Side-chain replacements in a minibinder against a bacterial sterol carrier family protein

The target, a bacterial sterol carrier family protein: MNEVIKTAIHALEEKLPNGFDGSVKFEIENEGSVIVNETGCSESSDEADCTLTADKETFQDIMSGDLNSTAAFMQGKLKVDGDMGMAMRLASILA

The starting design, a 65-residue minibinder: MLSKKERKKREDRRLFAEALSEVREIMRKGEEIDIEAIEEALRQFKKFAEEHPESKDDFEKFMNQ

The two are predicted to dock like this:
């Protein structure tokens, strides 16, 4: 397991200790994919209801509060595919 | 007392309205704008409003400003 993926899982588990009511896949460009769902967070390339795609720097900046996720989306740094409602709810939890 | 489903719907409406407000502020500032990304974002916001009637008025107001 890649160190970037391992760090992402730990960060997401801290923010989502009881999982997430939905399924969101984080595609971290050139690193891999992480899925959060009702059971928790894991490295996975399975399908999800919403897929968020960005490079690792963008995800790191969003998670640290240095980059607003809506701004990242408008700047083309964050791509959202699928259920946008899930994306908005997840962004609120991570902020 | 609202059901869990109704509370999620109201929260999604609130989050959608907040996202639209953030988009306006970002566009007003004019920094780091990607026209293709804006068009895609607006397409996704429109789709959300079409699928969620409770957010339709918020989206229409946004587009008319």
């Amino acid at each position: 397991m890649n160190e970037v993926i391992k760090t992402a899982i730990h960060a997401l588990e801290e923010k989502l200790p009881n999982g997430f009511d939905g399924s969101v896949k984080f595609e971290i460009e050139n690193e891999g994919s992480v899925i959060v769902n009702e059971t928790g967070c894991s490295e996975s390339s399975d399908e999800a209801d919403c897929t968020l795609t960005a490079d690792k720097e963008t995800f790191q900046d969003i998670m640290s509060g240095d980059l607003n996720s809506t701004a990242a989306f408008m700047q083309g740094k964050l791509k959202v595919d699928g259920d946008m409602g899930m994306a908005m709810r997840l962004a609120s939890i991570l902020a | 007392m609202l059901s869990k489903k109704e509370r999620k719907k109201r929260e999604d409406r609130r989050l959608f309205a907040e996202a639209l407000s953030e988009v306006r502020e970002i566009m007003r500032k004019g920094e780091e704008i990607d026209i293709e990304a804006i068009e895609e974002a607006l397409r996704q916001f429109k789709k959300f409003a079409e699928e969620h009637p409770e957010s339709k008025d918020d989206f229409e107001k946004f587009m008319n400003q």

The site is mostly helical. One stretch of the target presents T70, A71, F73, M74 and Q75, and another presents M84, G85, M88, R89 and S92. Together they offer a methionine-rich hydrophobic surface, joined by V80 from a strand and by loop residues that include the charged D21 and K77.

The binder covers this surface with two helices. Helix 1 supplies the nonpolar L15, F16, V23 and I26 and the charged K8, D12 and E22, while helix 2 supplies I38, A41, Q44, F45 and F48. The loop between them meets target Q75 and K77. All structures and effects here are computed predictions, and none has been confirmed by experiment. Each mutant is compared with the parent sequence, meaning the best design up to that point.

E31D, in the binder's loop, leaves the calculation essentially unchanged. Neither glutamate nor the shorter aspartate makes a lasting contact with the target, and the charge is the same, so the interface has little to respond to. E31 stays.

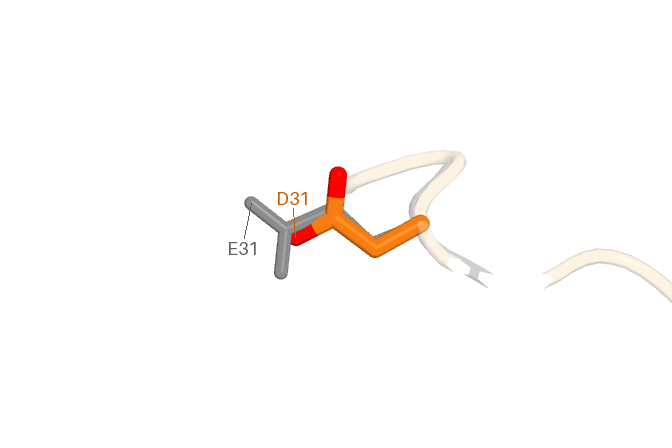
Close-up of E31D, with the old side chain in gray and the new one in orange; target residues, otherwise blue, are too distant to be drawn. Here and below, any dashes link polar atoms that lie close in one sampled model; the text goes by what most predictions agree on, which may be fewer bonds.

E40S, on helix 2, is also neutral and is not kept. Neither side chain engages the target steadily. Some contacts rearrange elsewhere, including a new salt bridge from binder K4 to target D21, but they bring no net advantage.

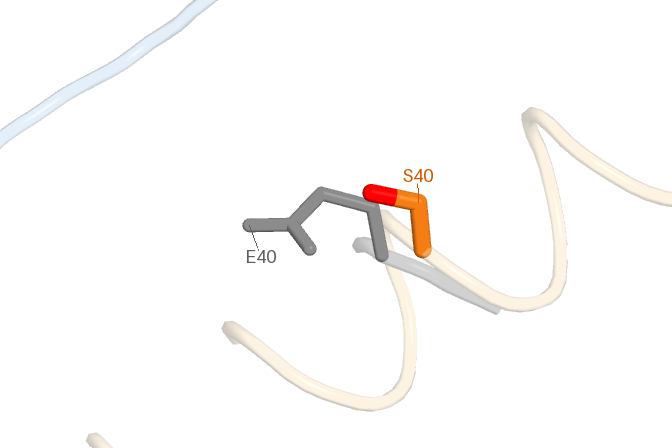
Close-up of E40S, with no target residue near enough to be drawn.

A19V, on helix 1, is favored by the calculation. The alanine only grazes target T70, whereas the valine rests against target M88. Binder F16 and F48 also pick up target M84, and binder D34 gains a backbone-to-backbone hydrogen bond with target M74, although binder Q44 leaves target F73. The added methyl groups probably fill spare room beside the methionine and help the surrounding hydrophobic residues settle. A19V becomes part of the parent sequence.

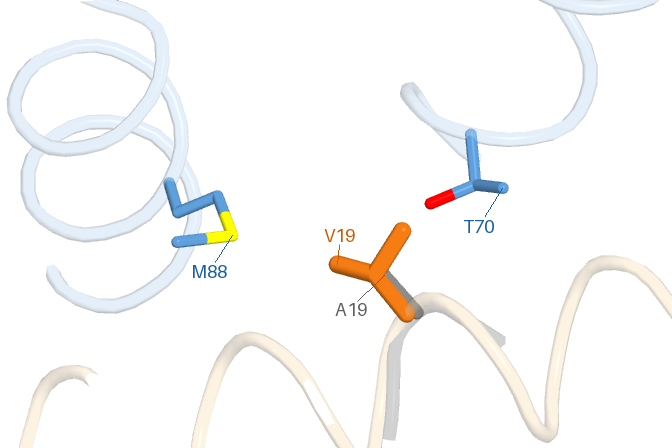
A19V with target T70 and M88.

D12Y, earlier on helix 1, is strongly disfavored. The aspartate forms a salt bridge with target R89, which the tyrosine gives up to lie against target G85. The whole pose shifts: binder R7 takes over from K8 at target D21, and binder L15 loses target R89. Both the missing negative charge and the bulk of the ring could be responsible, and this mutant cannot separate them. D12 stays.

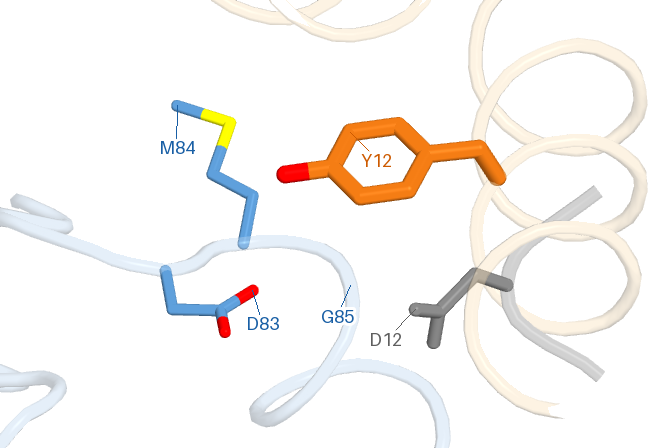
D12Y with target D83, M84 and G85, the old binder superimposed on the new pose.

The calculation is indifferent to A37L on helix 2. The alanine touches target M74, while the leucine reaches target Q75 and G76 instead. Binder I33 and Q44 gain contacts, but binder D34 loses both its backbone hydrogen bond and its contact with target Q75. It looks like an even trade, and the parent sequence keeps A37.

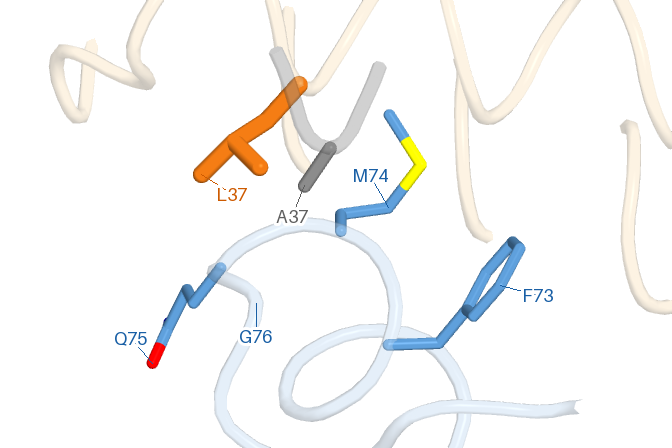
A37L with target F73, M74, Q75 and G76.

F48L, farther along helix 2, is heavily disfavored. The phenylalanine spans target M84, G85 and M88, but the leucine reaches only M84. A glycine in a helix leaves an exposed patch of backbone that a flat ring can cover, and leucine, though hydrophobic, probably lacks the reach and shape to do so.

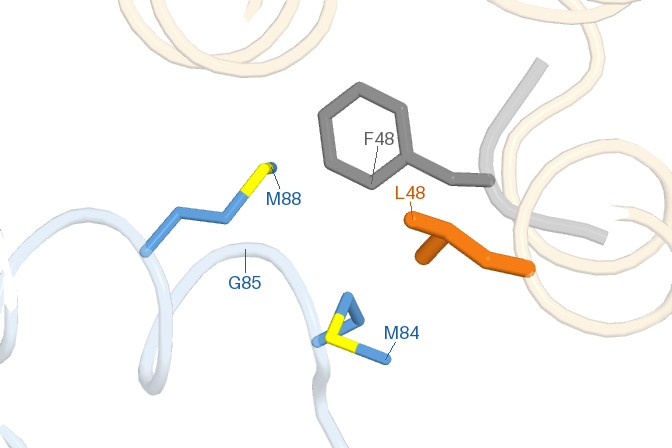
F48L with target M84, G85 and M88.

In the binder's loop, D34F is disfavored by a wide margin. The aspartate lies against target Q75, with its backbone hydrogen-bonded to that of target M74. The phenylalanine merely brushes those residues and the bond is gone. A37L loses the same bond without penalty, so that is unlikely to be the whole explanation. A small polar side chain may suit the local loop conformation in a way that a bulky ring cannot.

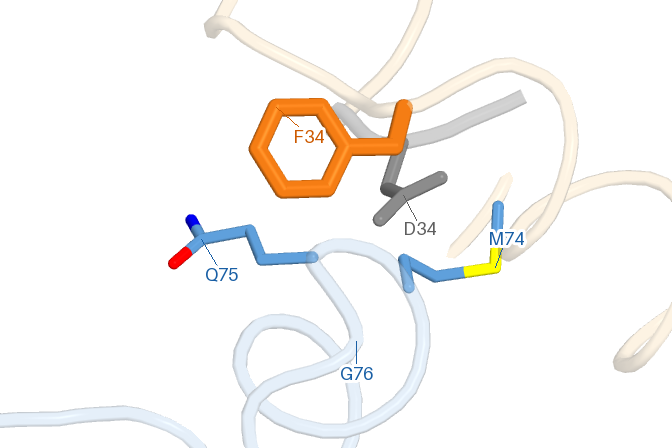
D34F with target M74, Q75 and G76.

F48V is strongly disfavored as well. Like leucine, valine keeps target M84 and gives up G85 and M88. The loss spreads to its neighbors, as binder L15 comes away from target M88 and binder F16 and F45 from target M84. Both smaller aliphatic residues thus point to a need for the ring's broad surface, and F48 is retained.

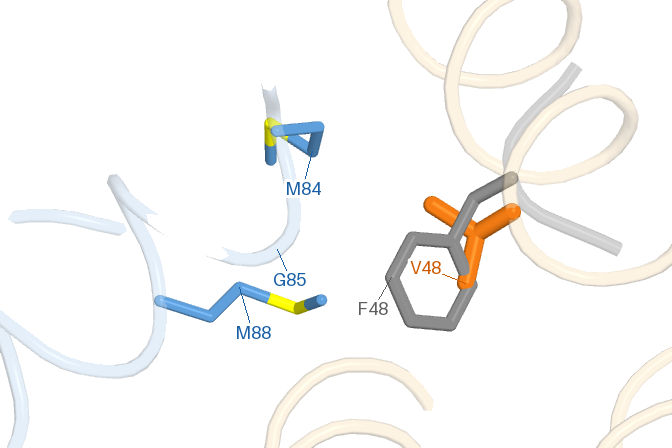
F48V with target M84, G85 and M88.

L15F, on helix 1, is disfavored by the calculation. The leucine fits against target M88, R89 and S92. The phenylalanine keeps R89 and S92 but misses M88, and binder F16 and F48 both lose target M84. The ring appears to fit this spot less well than the branched leucine, so extra hydrophobic area is no help here. L15 stays.

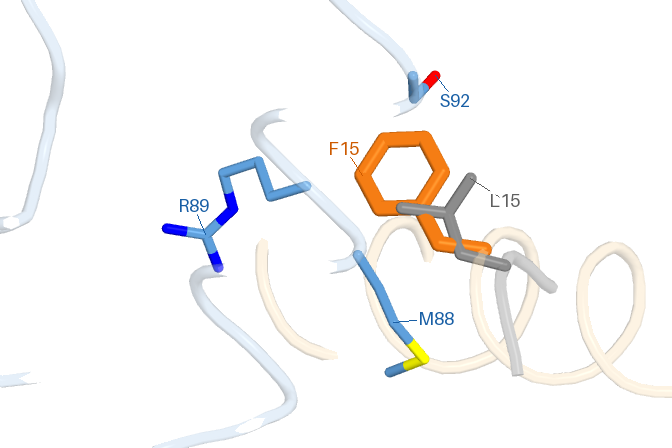
L15F with target M88, R89 and S92.

F16Y makes no appreciable difference and is not adopted. The phenylalanine contacts target M84 and M88, and the tyrosine retains M88. Keeping an aromatic ring against that methionine seems to be enough, with the added hydroxyl tolerated.

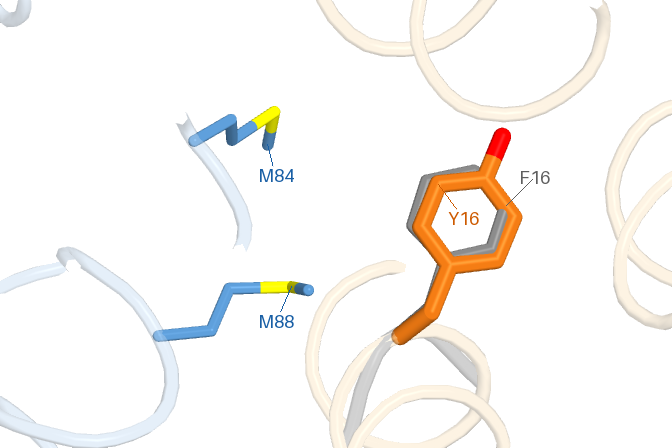
F16Y with target M84 and M88.

K8R, near the start of helix 1, comes out level with the parent sequence. Either residue forms a salt bridge with target D21 while sitting close to the like charge of target R89. Arginine adds direct packing against R89, but the balance of attraction and repulsion is presumably much the same. K8 stays.

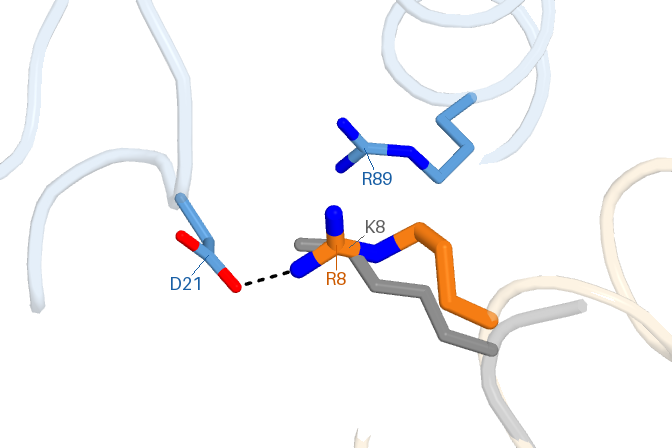
K8R with target D21 and R89.

I26L, toward the other end of helix 1, is neither favored nor disfavored. The isoleucine sits against target T70 and A71, and the leucine keeps these while extending to target M74. The extra contact brings no evident benefit, and the replacement is not carried forward.

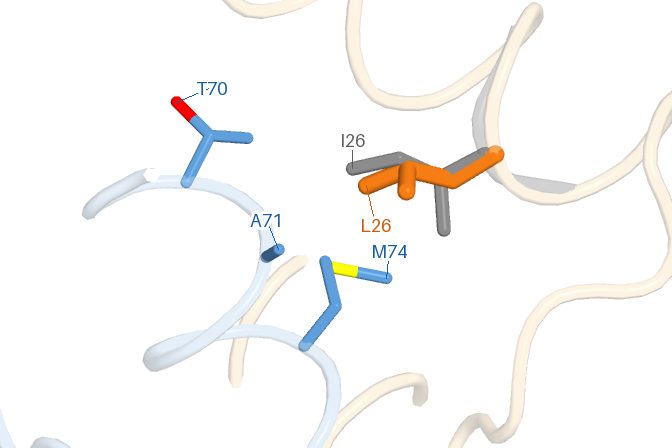
I26L with target T70, A71 and M74.

I26Q is likewise neutral and is set aside. The glutamine keeps target A71 but loses T70, and binder E22 loses its hydrogen bond to that threonine. Meanwhile binder E22 meets target N68, and binder E32 contacts target Q75 and forms a salt bridge with target K77. These changes may offset each other, and position 26 evidently need not be hydrophobic.

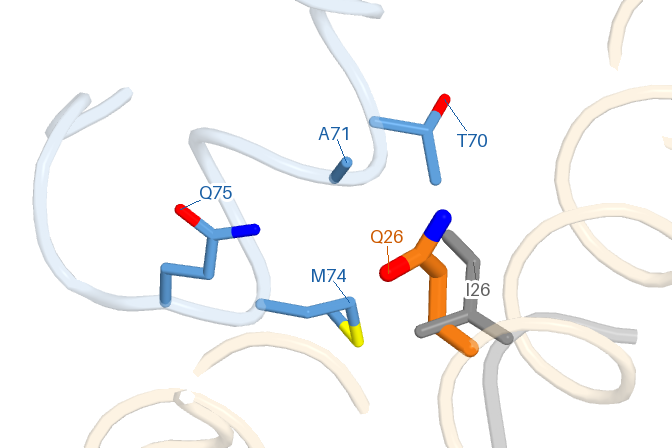
I26Q with target T70, A71, M74 and Q75.

The calculation disfavors V23Y, on helix 1. Both valine and tyrosine contact target M74, and binder I26 now reaches it too, but binder F45 loses target F73. The large ring may crowd this part of the interface and disturb the aromatic contact made by helix 2. The parent sequence is unchanged.

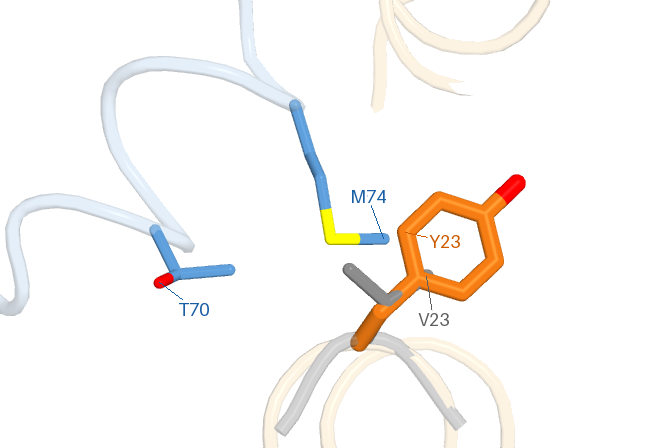
V23Y with target T70 and M74.

V19T has little effect on the calculation. Threonine has nearly the shape of valine, with a hydroxyl in place of one methyl, yet it only skims target T70 and M88 where valine rests on M88. This suggests that a small branched shape may matter more than that particular contact. V19 remains in the parent sequence.

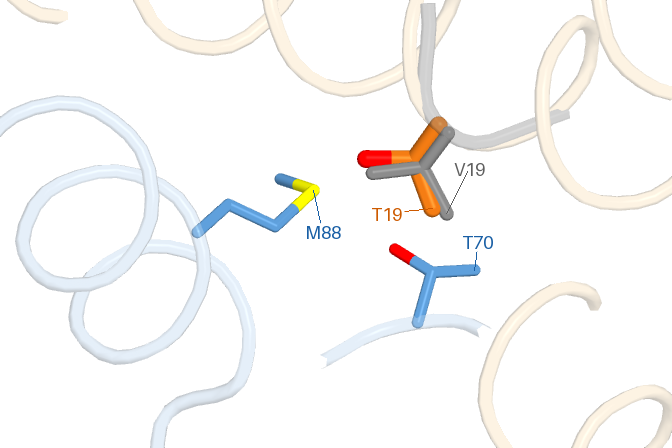
V19T with target T70 and M88.

I26V fares about the same as the parent sequence and is not kept. The shorter side chain holds target A71 and exchanges target T70 for M74, while binder E32 again engages target Q75 and K77. With leucine, glutamine and valine all tolerated, position 26 looks permissive.

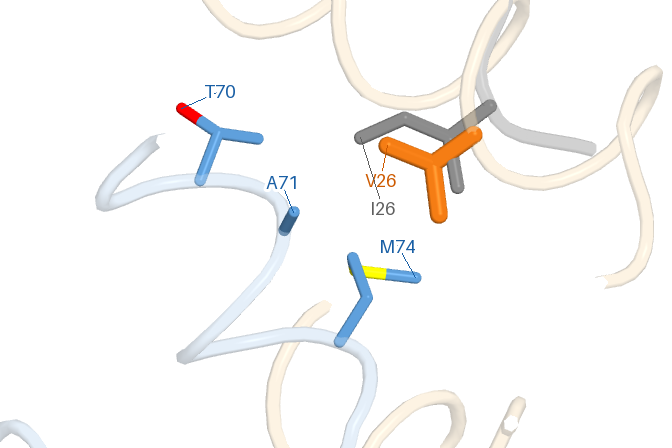
I26V with target T70, A71 and M74.

Q44L, on helix 2, is a neutral replacement. The glutamine makes a hydrogen bond to the backbone of target V80, and the leucine substitutes nonpolar contact with target F73 and V80. The two ways of occupying this spot seem to be worth about the same, and Q44 stays.

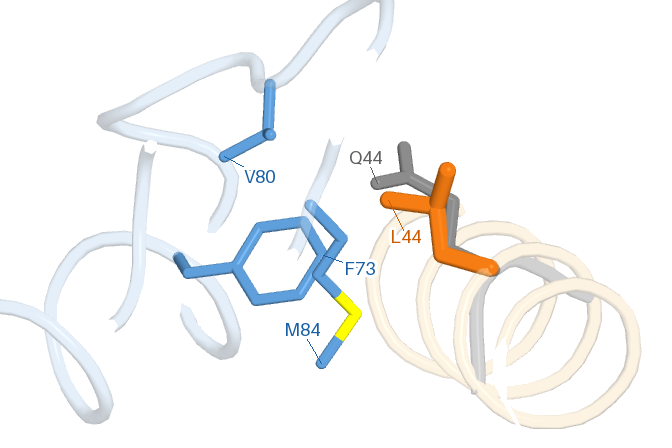
Q44L with target F73, V80 and M84.

F16R is strongly disfavored by the calculation. The phenylalanine lies against target M84 and M88, but with arginine the binder cannot be placed reliably, so there are no new contacts to interpret. Since tyrosine is tolerated here, the likely problem is exchanging an aromatic ring for a charged group on a hydrophobic surface.

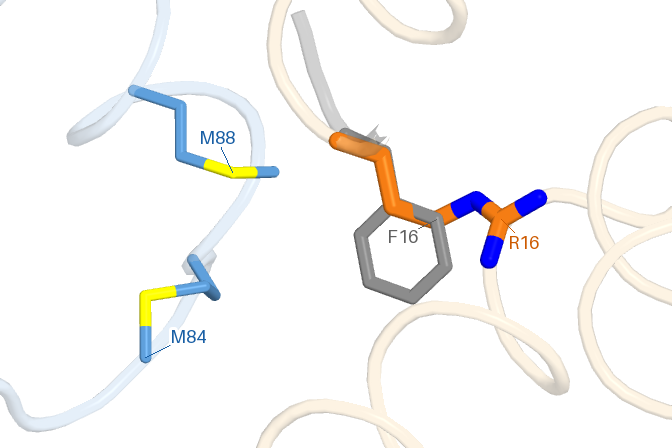
F16R with target M84 and M88.

V23S is favored by the calculation and is carried forward. The serine still contacts target M74, as the valine does. Binder I26 now reaches that methionine too, and binder E32 engages target Q75 and K77, while binder D34 loses its backbone hydrogen bond. The same gains appear in neutral mutants, so the contacts alone do not explain the result. Given that tyrosine is disfavored here, a plausible reading is that a smaller side chain lets the binder close more comfortably around target M74.

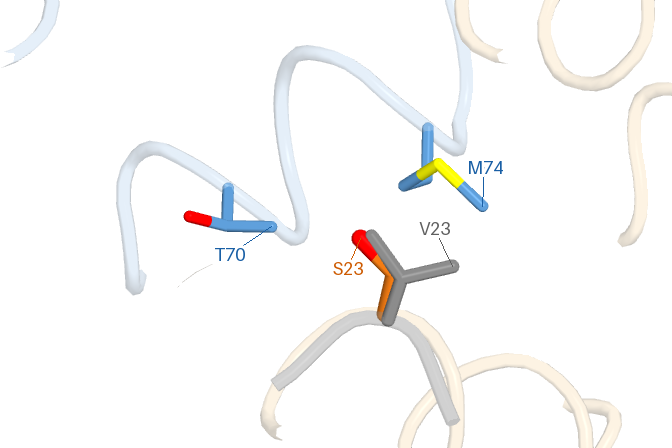
V23S with target T70 and M74.

The best design overall is A19V/V23S, which is strongly favored over the starting design and has a confidently predicted interface. Its sequence is: MLSKKERKKREDRRLFAEVLSESREIMRKGEEIDIEAIEEALRQFKKFAEEHPESKDDFEKFMNQ

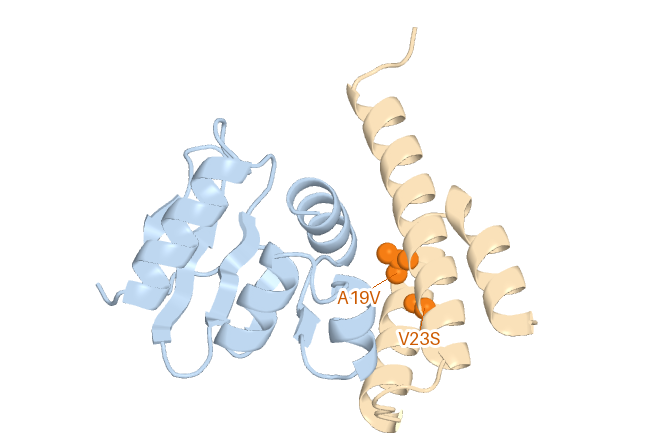
The final complex, with the target in pale blue, the binder in pale orange and the side chains changed by A19V/V23S as orange spheres.

What the predictions favor against this target is, first, well-fitted hydrophobic cover for its M84, G85 and M88. Binder position 48 does best with phenylalanine, which spans that patch, and much worse with leucine or valine. Position 16 accepts phenylalanine or tyrosine, but arginine should be avoided. Position 15 prefers leucine to phenylalanine, and position 19 prefers valine to alanine, with threonine doing about as well as valine. Size has to be matched position by position.

Around target F73 and M74, the modelled interface uses binder I26, M27, I38, A41 and F45, though only I26 among these is varied. The predictions favor a small serine at binder position 23 and disfavor a bulky tyrosine, which suggests that the target's methionine needs room. In the adjoining binder loop, they strongly prefer aspartate to phenylalanine at position 34.

At the charged edge, the predictions favor keeping binder D12 opposite target R89, while either lysine or arginine at binder position 8 can pair with target D21. Binder positions 26, 31, 37, 40 and 44 tolerate the replacements tried without gaining from them. The most consistent thing to avoid is introducing an aromatic ring where the binder has a smaller residue at the interface, which the calculation disfavors at positions 12, 15, 23 and 34.